Designing a nanobody against the bacterial toxin RelE

The target is the addiction module toxin RelE: MNLTLIITPEFARAVKSLLKKYRLILNDLKTLEQELSTGEAKAVELGRNCYKTRLPNSSIPVGKSGGFRIIYFYKKDDKIYLLDIYSKTEMGNIRDARLIEILKSNHLE

The starting binder is a 115-residue nanobody: QVQLVESGGGLVQAGGSLRLSCAASGFTSSNSIMAWYRQAPGKEREWVAAIVGDDGFTKYADSVKGRFTISRDNAKNTVYLQMNSLKPEDTAVYYCYVLYRGLYWGQGTQVTVSA

Predicted structure:
Amino acid sequence: MNLTLIITPEFARAVKSLLKKYRLILNDLKTLEQELSTGEAKAVELGRNCYKTRLPNSSIPVGKSGGFRIIYFYKKDDKIYLLDIYSKTEMGNIRDARLIEILKSNHLE
Amino acid sequence: QVQLVESGGGLVQAGGSLRLSCAASGFTSSNSIMAWYRQAPGKEREWVAAIVGDDGFTKYADSVKGRFTISRDNAKNTVYLQMNSLKPEDTAVYYCYVLYRGLYWGQGTQVTVSA
């Protein structure tokens, strides 16, 4: 199974910000691309066809507790929309209001 | 549709220089991240350098710092990788990468550095 990843403006903006702190984030995103496109990612449902998955942060010591969280939208087609990425050390969980705002801005309600 | 075309690869002796180009179409350089990756035979594709489209912020892998310079020409929508002091270990297929509204890869250009 090969799924197409769609990058939202919000996700791109978040990656730009994180790149300034975490130099290896683009390597980490390559791993994410492979896991999502093959259906191998382990994810927690958030509702509204949204999911959260973990991504190791190669720019810090080994461990998932300091890694990235990826928020994406998927509704049983061949596309995954990447909505947001954040470092767990900088933010615990995405707020519902932010998630809804991103979905509306991208017409994914 | 985003399209990426790499050029500038070739054969060079150790210590030499090459300049890779990646001509891009189908997006604006603002709100994008452009990067170079490389893949040596039998190895995983690895990140080399990145440039942020909006402010020109750059980052490099440790293995190429001080030898490689990433730059861009917004008018031509082209990103460059100037590779100096090349080593045999730099031998790889070099891929252009763009993060914009998707993740896009070029077809690659071969760089071979002979001892």
């Amino acid at each position: 199974m090969n799924l197409t990843l769609i990058i939202t403006p919000e996700f791109a903006r978040a990656v730009k910000s994180l790149l300034k702190k975490y130099r290896l984030i683009l390597n980490d995103l390559k791993t994410l691309e492979q896991e999502l496109s093959t259906g191998e990612a382990k994810a927690v449902e958030l509702g509204r066809n949204c999911y959260k998955t973990r991504l190791p942060n190669s720019s810090i010591p080994v461990g998932k507790s300091g890694g990235f969280r990826i928020i994406y939208f998927y509704k049983k087609d061949d596309k995954i929309y990447l909505l947001d990425i954040y470092s767990k050390t900088e933010m615990g969980n995405i707020r519902d209001a932010r998630l809804i705002e991103i979905l509306k801005s991208n017409h994914l309600e | 549709q985003v399209q990426l075309v790499e050029s500038g690869g070739g054969l060079v002796q150790a210590g030499g220089s090459l300049r890779l180009s990646c001509a891009a179409s189908g997006f604006t350089s603002s709100n994008s991240i452009m990067a170079w990756y490389r893949q040596a035979p039998g190895k995983e594709r690895e990140w080399v350098a990145a440039i942020v489209g909006d402010d020109g912020f750059t980052k490099y892998a440790d293995s190429v710092k001080g030898r490689f310079t990433i730059s861009r020409d917004n008018a031509k929508n082209t990103v460059y990788l100037q590779m100096n002091s090349l080593k045999p270990e730099d031998t790889a297929v070099y891929y252009c990468y763009v993060l914009y509204r998707g993740l896009y890869w070029g077809q690659g250009t071969q760089v071979t550095v002979s001892a």

The site on RelE includes a strand from Leu5 to Ile7, a helical stretch from Pro9 to Lys20, the loop residues Arg23 and Leu24, and a further helical stretch from Leu26 to Gln34. Numbering is sequential along each chain and follows no antibody scheme. All structures and binding effects here come from computation, not experiment. Each variant is built on and compared with the running best, initially the starting nanobody.

Problem 1. What does S32G, in CDR1, do to binding?

Solution. It is predicted to be neutral. Binder Ser32 only grazes target Lys16, and glycine makes no lasting contact, so there is probably little to lose. The running best is unchanged.

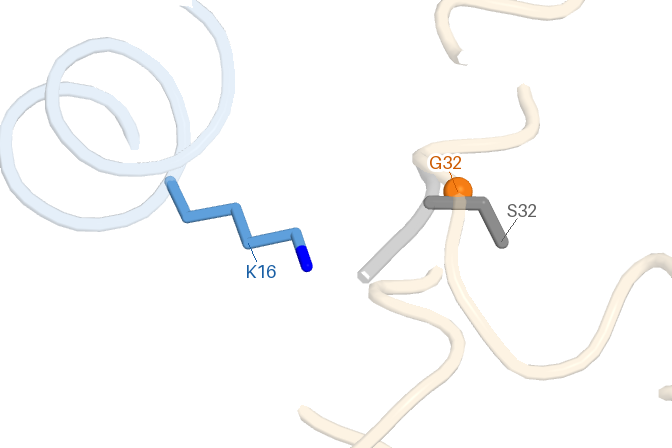
S32G beside target Lys16, with the old side chain gray, the new one orange and target residues blue. Each close-up shows one of several predicted models, with close polar atoms joined by dashes; the text counts only contacts that most of the models share.

Problem 2. How does D54N, in CDR2, fare?

Solution. Predicted affinity decreases, and the substitution is dropped. Binder Asp54 forms a salt bridge with target Lys16, whereas asparagine, similar in shape but uncharged, holds no steady contact. New contacts elsewhere, with target Asn27 and Leu5, do not compensate, which suggests that the charge matters.

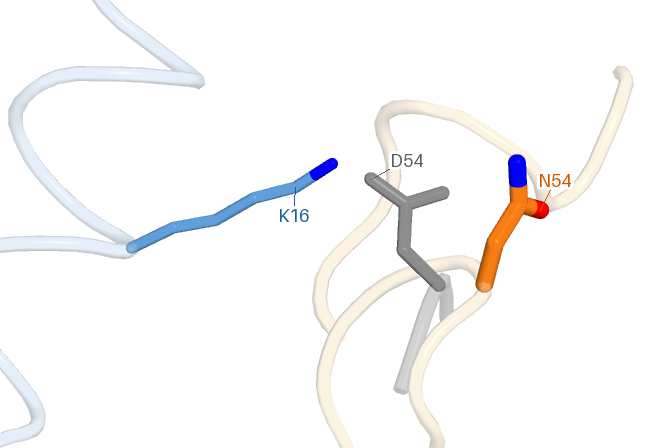
D54N with target Lys16.

Problem 3. What follows from Y100F, which removes a hydroxyl in CDR3?

Solution. No real change in affinity is predicted. Neither ring engages the target steadily, so the hydroxyl seems dispensable. Hydrogen bonds appear from binder Tyr37 and Lys59 to the backbone of target Asn27 and Lys20, respectively, without a net benefit. Tyr100 stays.

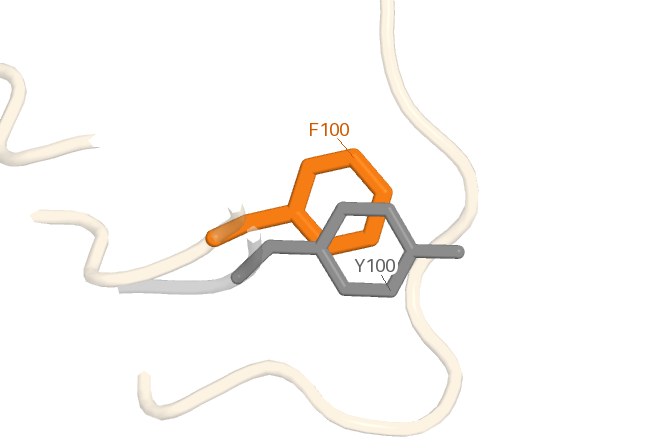
Y100F, with no target residue near enough to draw.

Problem 4. What is the effect of L103Y, in CDR3?

Solution. It is expected to hurt. Binder Leu103 lies against target Ile7 and Glu33, but tyrosine keeps only Glu33. The long, flat, hydroxyl-tipped side chain may fit this spot less well than a compact aliphatic one. Leu103 stays.

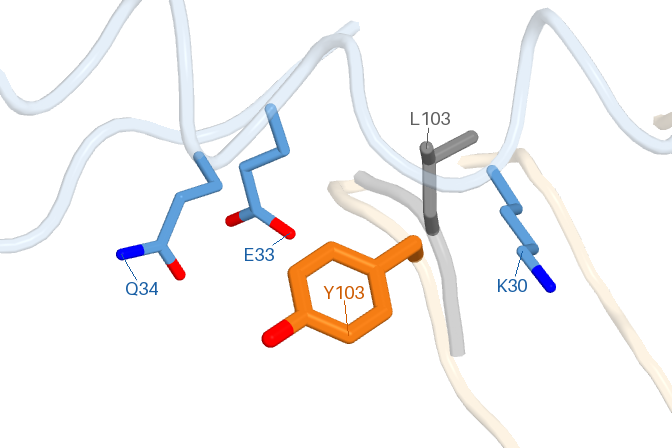
L103Y with target Lys30, Glu33 and Gln34, the old binder overlaid on the new pose.

Problem 5. What happens with G102W, in CDR3?

Solution. This variant is predicted to be neutral and is not kept. Binder Gly102 brushes target Leu5 and Ile7, while tryptophan settles against Leu5. Contacts with target Lys20 and Asn27 also appear, but binder Leu99 loses target Ala12, and binder Leu103 loses target Ile7. The gains and losses plausibly cancel.

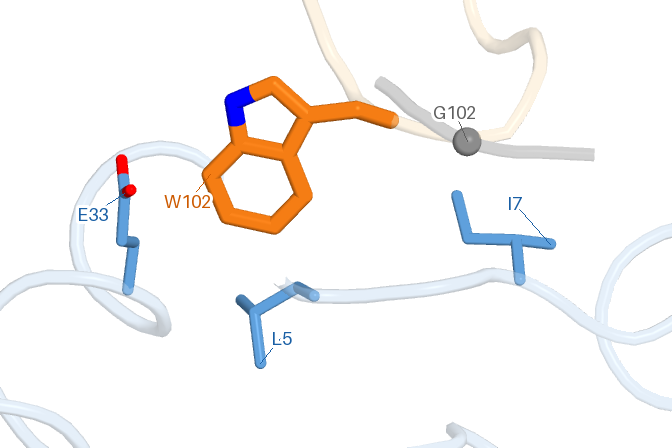
G102W with target Leu5, Ile7 and Glu33.

Problem 6. How does I33D, in CDR1, affect binding?

Solution. Predicted affinity decreases sharply, and Ile33 is retained. This binder isoleucine rests on target Val15 and Lys16. With aspartate, the complex cannot be modelled reliably, so its new contacts are unknown. A likely cause is the cost of replacing hydrophobic packing with a charge, even with a lysine nearby.

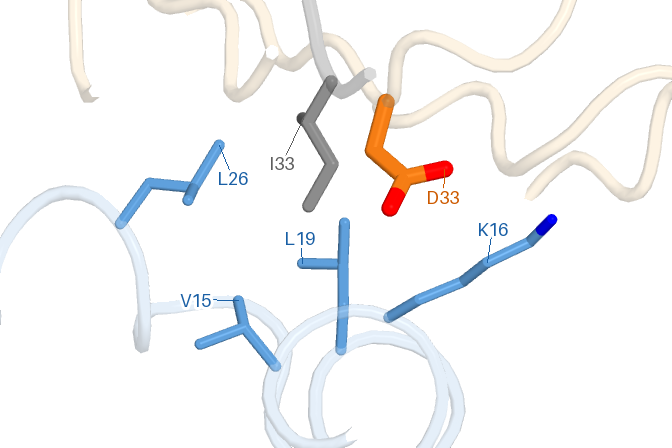
I33D with target Val15, Lys16, Leu19 and Leu26.

Problem 7. What does G102S do in CDR3?

Solution. It is expected neither to help nor to hurt. Where glycine merely brushes the target strand, serine hydrogen-bonds to the backbone of target Leu5, and further contacts form with target Lys20 and Asn27. A new hydrogen bond need not pay, perhaps because its partners must give up water. Gly102 stays.

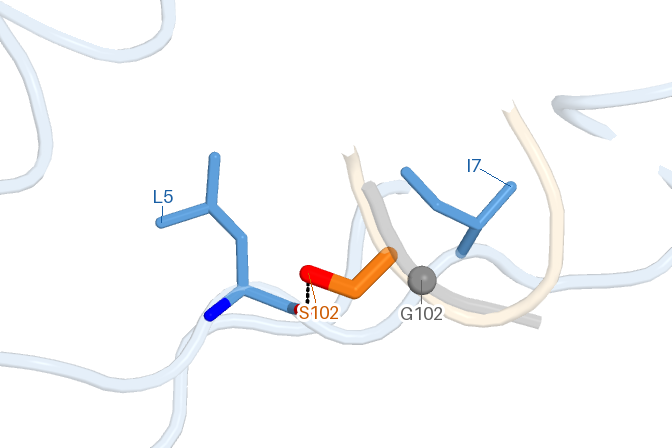
G102S with target Leu5 and Ile7.

Problem 8. What comes of D54S+F57V, both in CDR2?

Solution. The pair is predicted to be deleterious and is discarded. In the running best, binder Asp54 pairs with target Lys16, and binder Phe57 lies against target Lys20. The variant yields no trustworthy binding arrangement. Losing the acid would fit the D54N result, but this variant cannot separate the two substitutions.

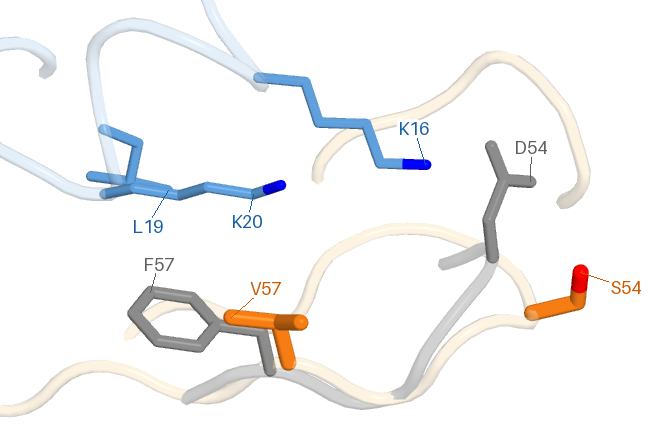
D54S+F57V with target Lys16, Leu19 and Lys20.

Problem 9. How does Y100W, in CDR3, compare?

Solution. Predicted affinity increases, and Y100W enters the running best. Binder Tyr100 has no steady target contact, and tryptophan only skims target Ile7. So faint a touch does not explain the gain, although the larger ring might influence how the loop sits.

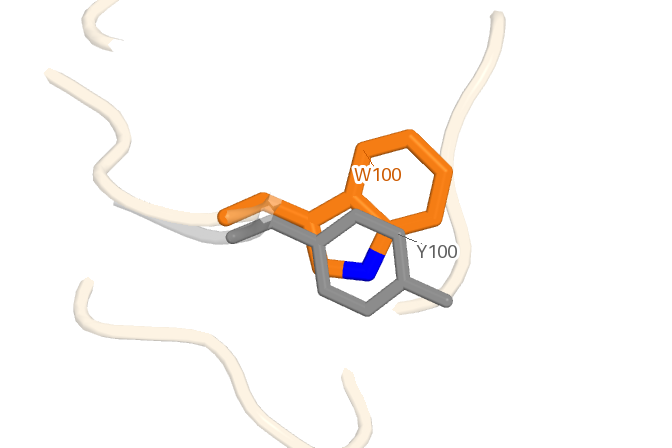
Y100W, with no target residue close enough to be shown.

Problem 10. What does V52I, adding one carbon in CDR2, do?

Solution. It is expected to hurt and is set aside. Binder Val52 contacts target Lys16, and isoleucine reaches target Leu19 as well. Binder Tyr37 also gains target Asn27, but the salt bridge from binder Asp54 to target Lys16 disappears. In these surroundings, the extra bulk may disturb a more valuable interaction than it adds.

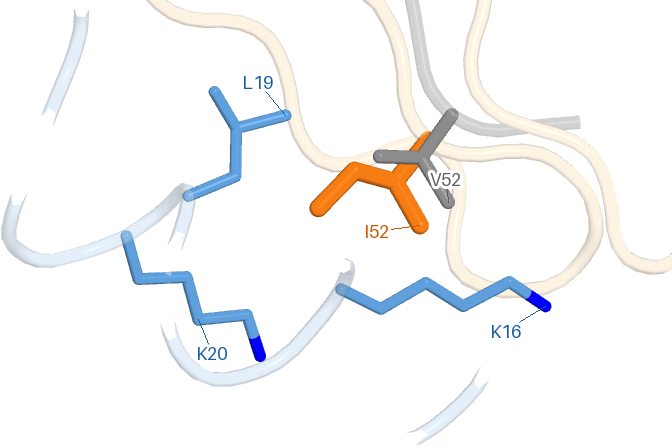
V52I with target Lys16, Leu19 and Lys20.

Problem 11. What is the result of D55A+L99V, in CDR2 and CDR3 respectively?

Solution. Together they are predicted to be deleterious, so neither is kept. Alanine gives up the salt bridge from binder Asp55 to target Lys20. Binder Leu99 sits against target Ala12 and Val15, whereas the shorter valine only grazes target Leu26 and Leu29. Either loss could be responsible, and a new contact between binder Leu103 and target Leu5 does not offset them.

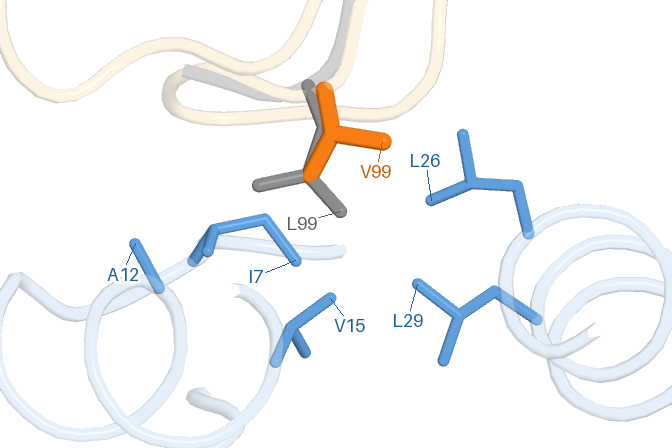
The L99V substitution with target Ile7, Ala12, Val15, Leu26 and Leu29.

Problem 12. How does I33V, which shortens a CDR1 side chain, fare?

Solution. Predicted affinity decreases. In the running best, binder Ile33 spans target Val15, Lys16 and Leu19. Valine loses all three and meets target Leu26 instead, so hydrophobic character alone appears insufficient. Ile33 stays.

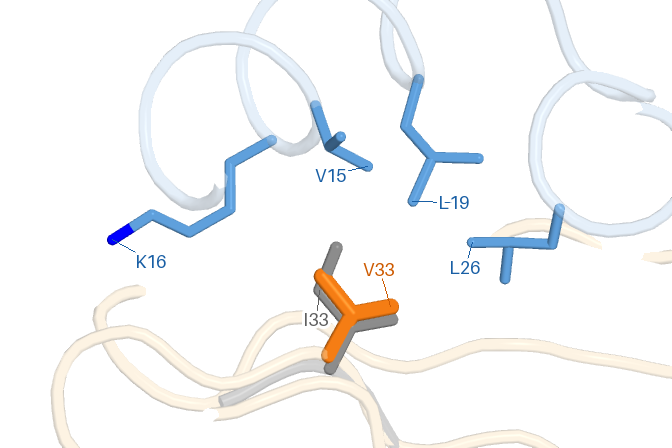
I33V with target Val15, Lys16, Leu19 and Leu26.

Problem 13. What about I33L, which moves the branch of that side chain?

Solution. This is predicted to be deleterious and is not adopted. Like valine, leucine trades target Val15, Lys16 and Leu19 for Leu26. Since leucine and isoleucine are isomers, the position seems to need isoleucine's particular combination of length and branching.

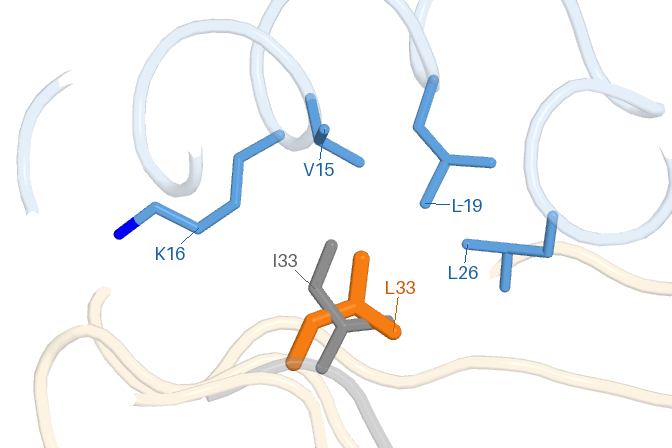
I33L with target Val15, Lys16, Leu19 and Leu26.

Problem 14. What is the effect of L103I, in CDR3?

Solution. It is predicted to be beneficial and joins Y100W in the running best. Both side chains lie against target Ile7 and Glu33, so the contacts leave the gain unexplained. Isoleucine branches closer to the backbone, which might give a closer fit or a steadier loop.

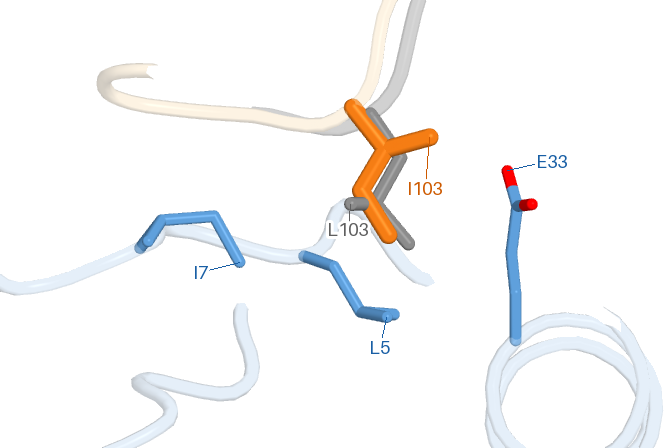
L103I with target Leu5, Ile7 and Glu33.

Problem 15. What does V52I do now that the binder carries Y100W+L103I?

Solution. Predicted affinity decreases, so Val52 remains. Binder residue 52 switches from target Lys16 to Leu19. Binder Leu99 gains target Ile7, but binder Trp105 loses its hydrogen bond to target Glu33. Such distant changes suggest that the extra carbon shifts the binder's seating.

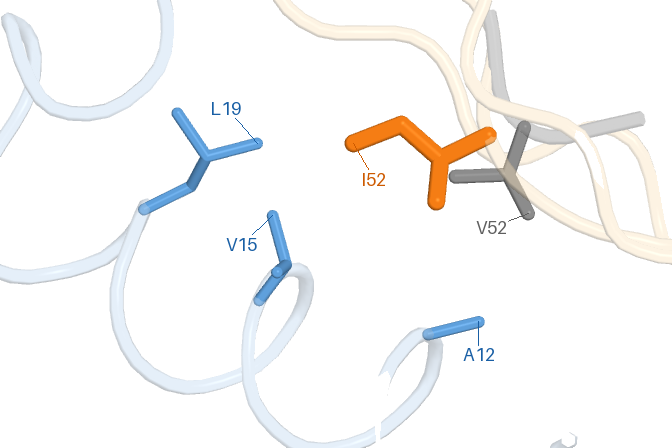
V52I with target Ala12, Val15 and Leu19, the old binder overlaid on the new pose.

Problem 16. How does V52I+F57V, both in CDR2, compare?

Solution. The pair is expected to help and becomes the running best. Where binder Val52 touches only target Lys16, isoleucine now covers Lys16, Leu19 and Lys20. Binder Val57 keeps just a trace of the phenylalanine's contact with target Lys20. Binder Asp54 adds packing against target Lys16, and binder Lys59 hydrogen-bonds to the backbone of target Lys20. The Trp105 hydrogen bond is lost here too, so its loss alone is unlikely to explain the previous result.

Because V52I alone is predicted to hurt on the same background, removing the ring at binder position 57 plausibly makes room for isoleucine. F57V is never tried alone, so its independent effect is unknown.

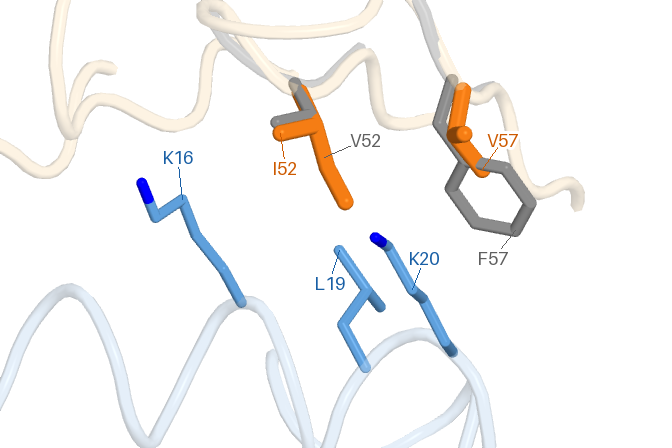
V52I+F57V with target Lys16, Leu19 and Lys20.

The best design overall carries V52I+F57V+Y100W+L103I. It is predicted to bind far better than the starting nanobody, with a confidently modelled interface: QVQLVESGGGLVQAGGSLRLSCAASGFTSSNSIMAWYRQAPGKEREWVAAIIGDDGVTKYADSVKGRFTISRDNAKNTVYLQMNSLKPEDTAVYYCYVLWRGIYWGQGTQVTVSA

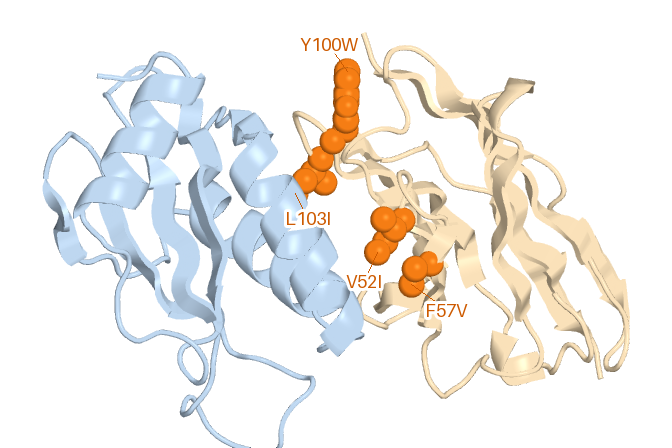
The whole final complex, with the target pale blue, the binder pale orange and side chains that differ from the start as orange spheres.

Against RelE, the predictions favor hydrophobic packing on the helix bearing target Val15, Lys16 and Leu19, flanked by acids that meet its lysines. Binder position 33 does best with isoleucine, and position 54 with aspartate facing target Lys16. Isoleucine at binder position 52 is favored when paired with the small Val57. Binder Asp55, facing target Lys20, and Leu99, on target Ala12, are worth keeping, although they are only changed together.

In CDR3, the predictions favor isoleucine at 103, against target Glu33, and tryptophan at 100, while 102 tolerates glycine, serine or tryptophan. Other modelled contacts are not tested by substitution. Binder Tyr37, Arg45 and Trp47 cover the target between Arg23 and Lys30, binder Asp62 pairs with target Arg23, and binder Arg101 makes a backbone hydrogen bond with target Ile7.

The predictions argue against a charged or reshaped side chain at binder position 33, removing the acid at 54, tyrosine at 103, and enlarging 52 while Phe57 remains.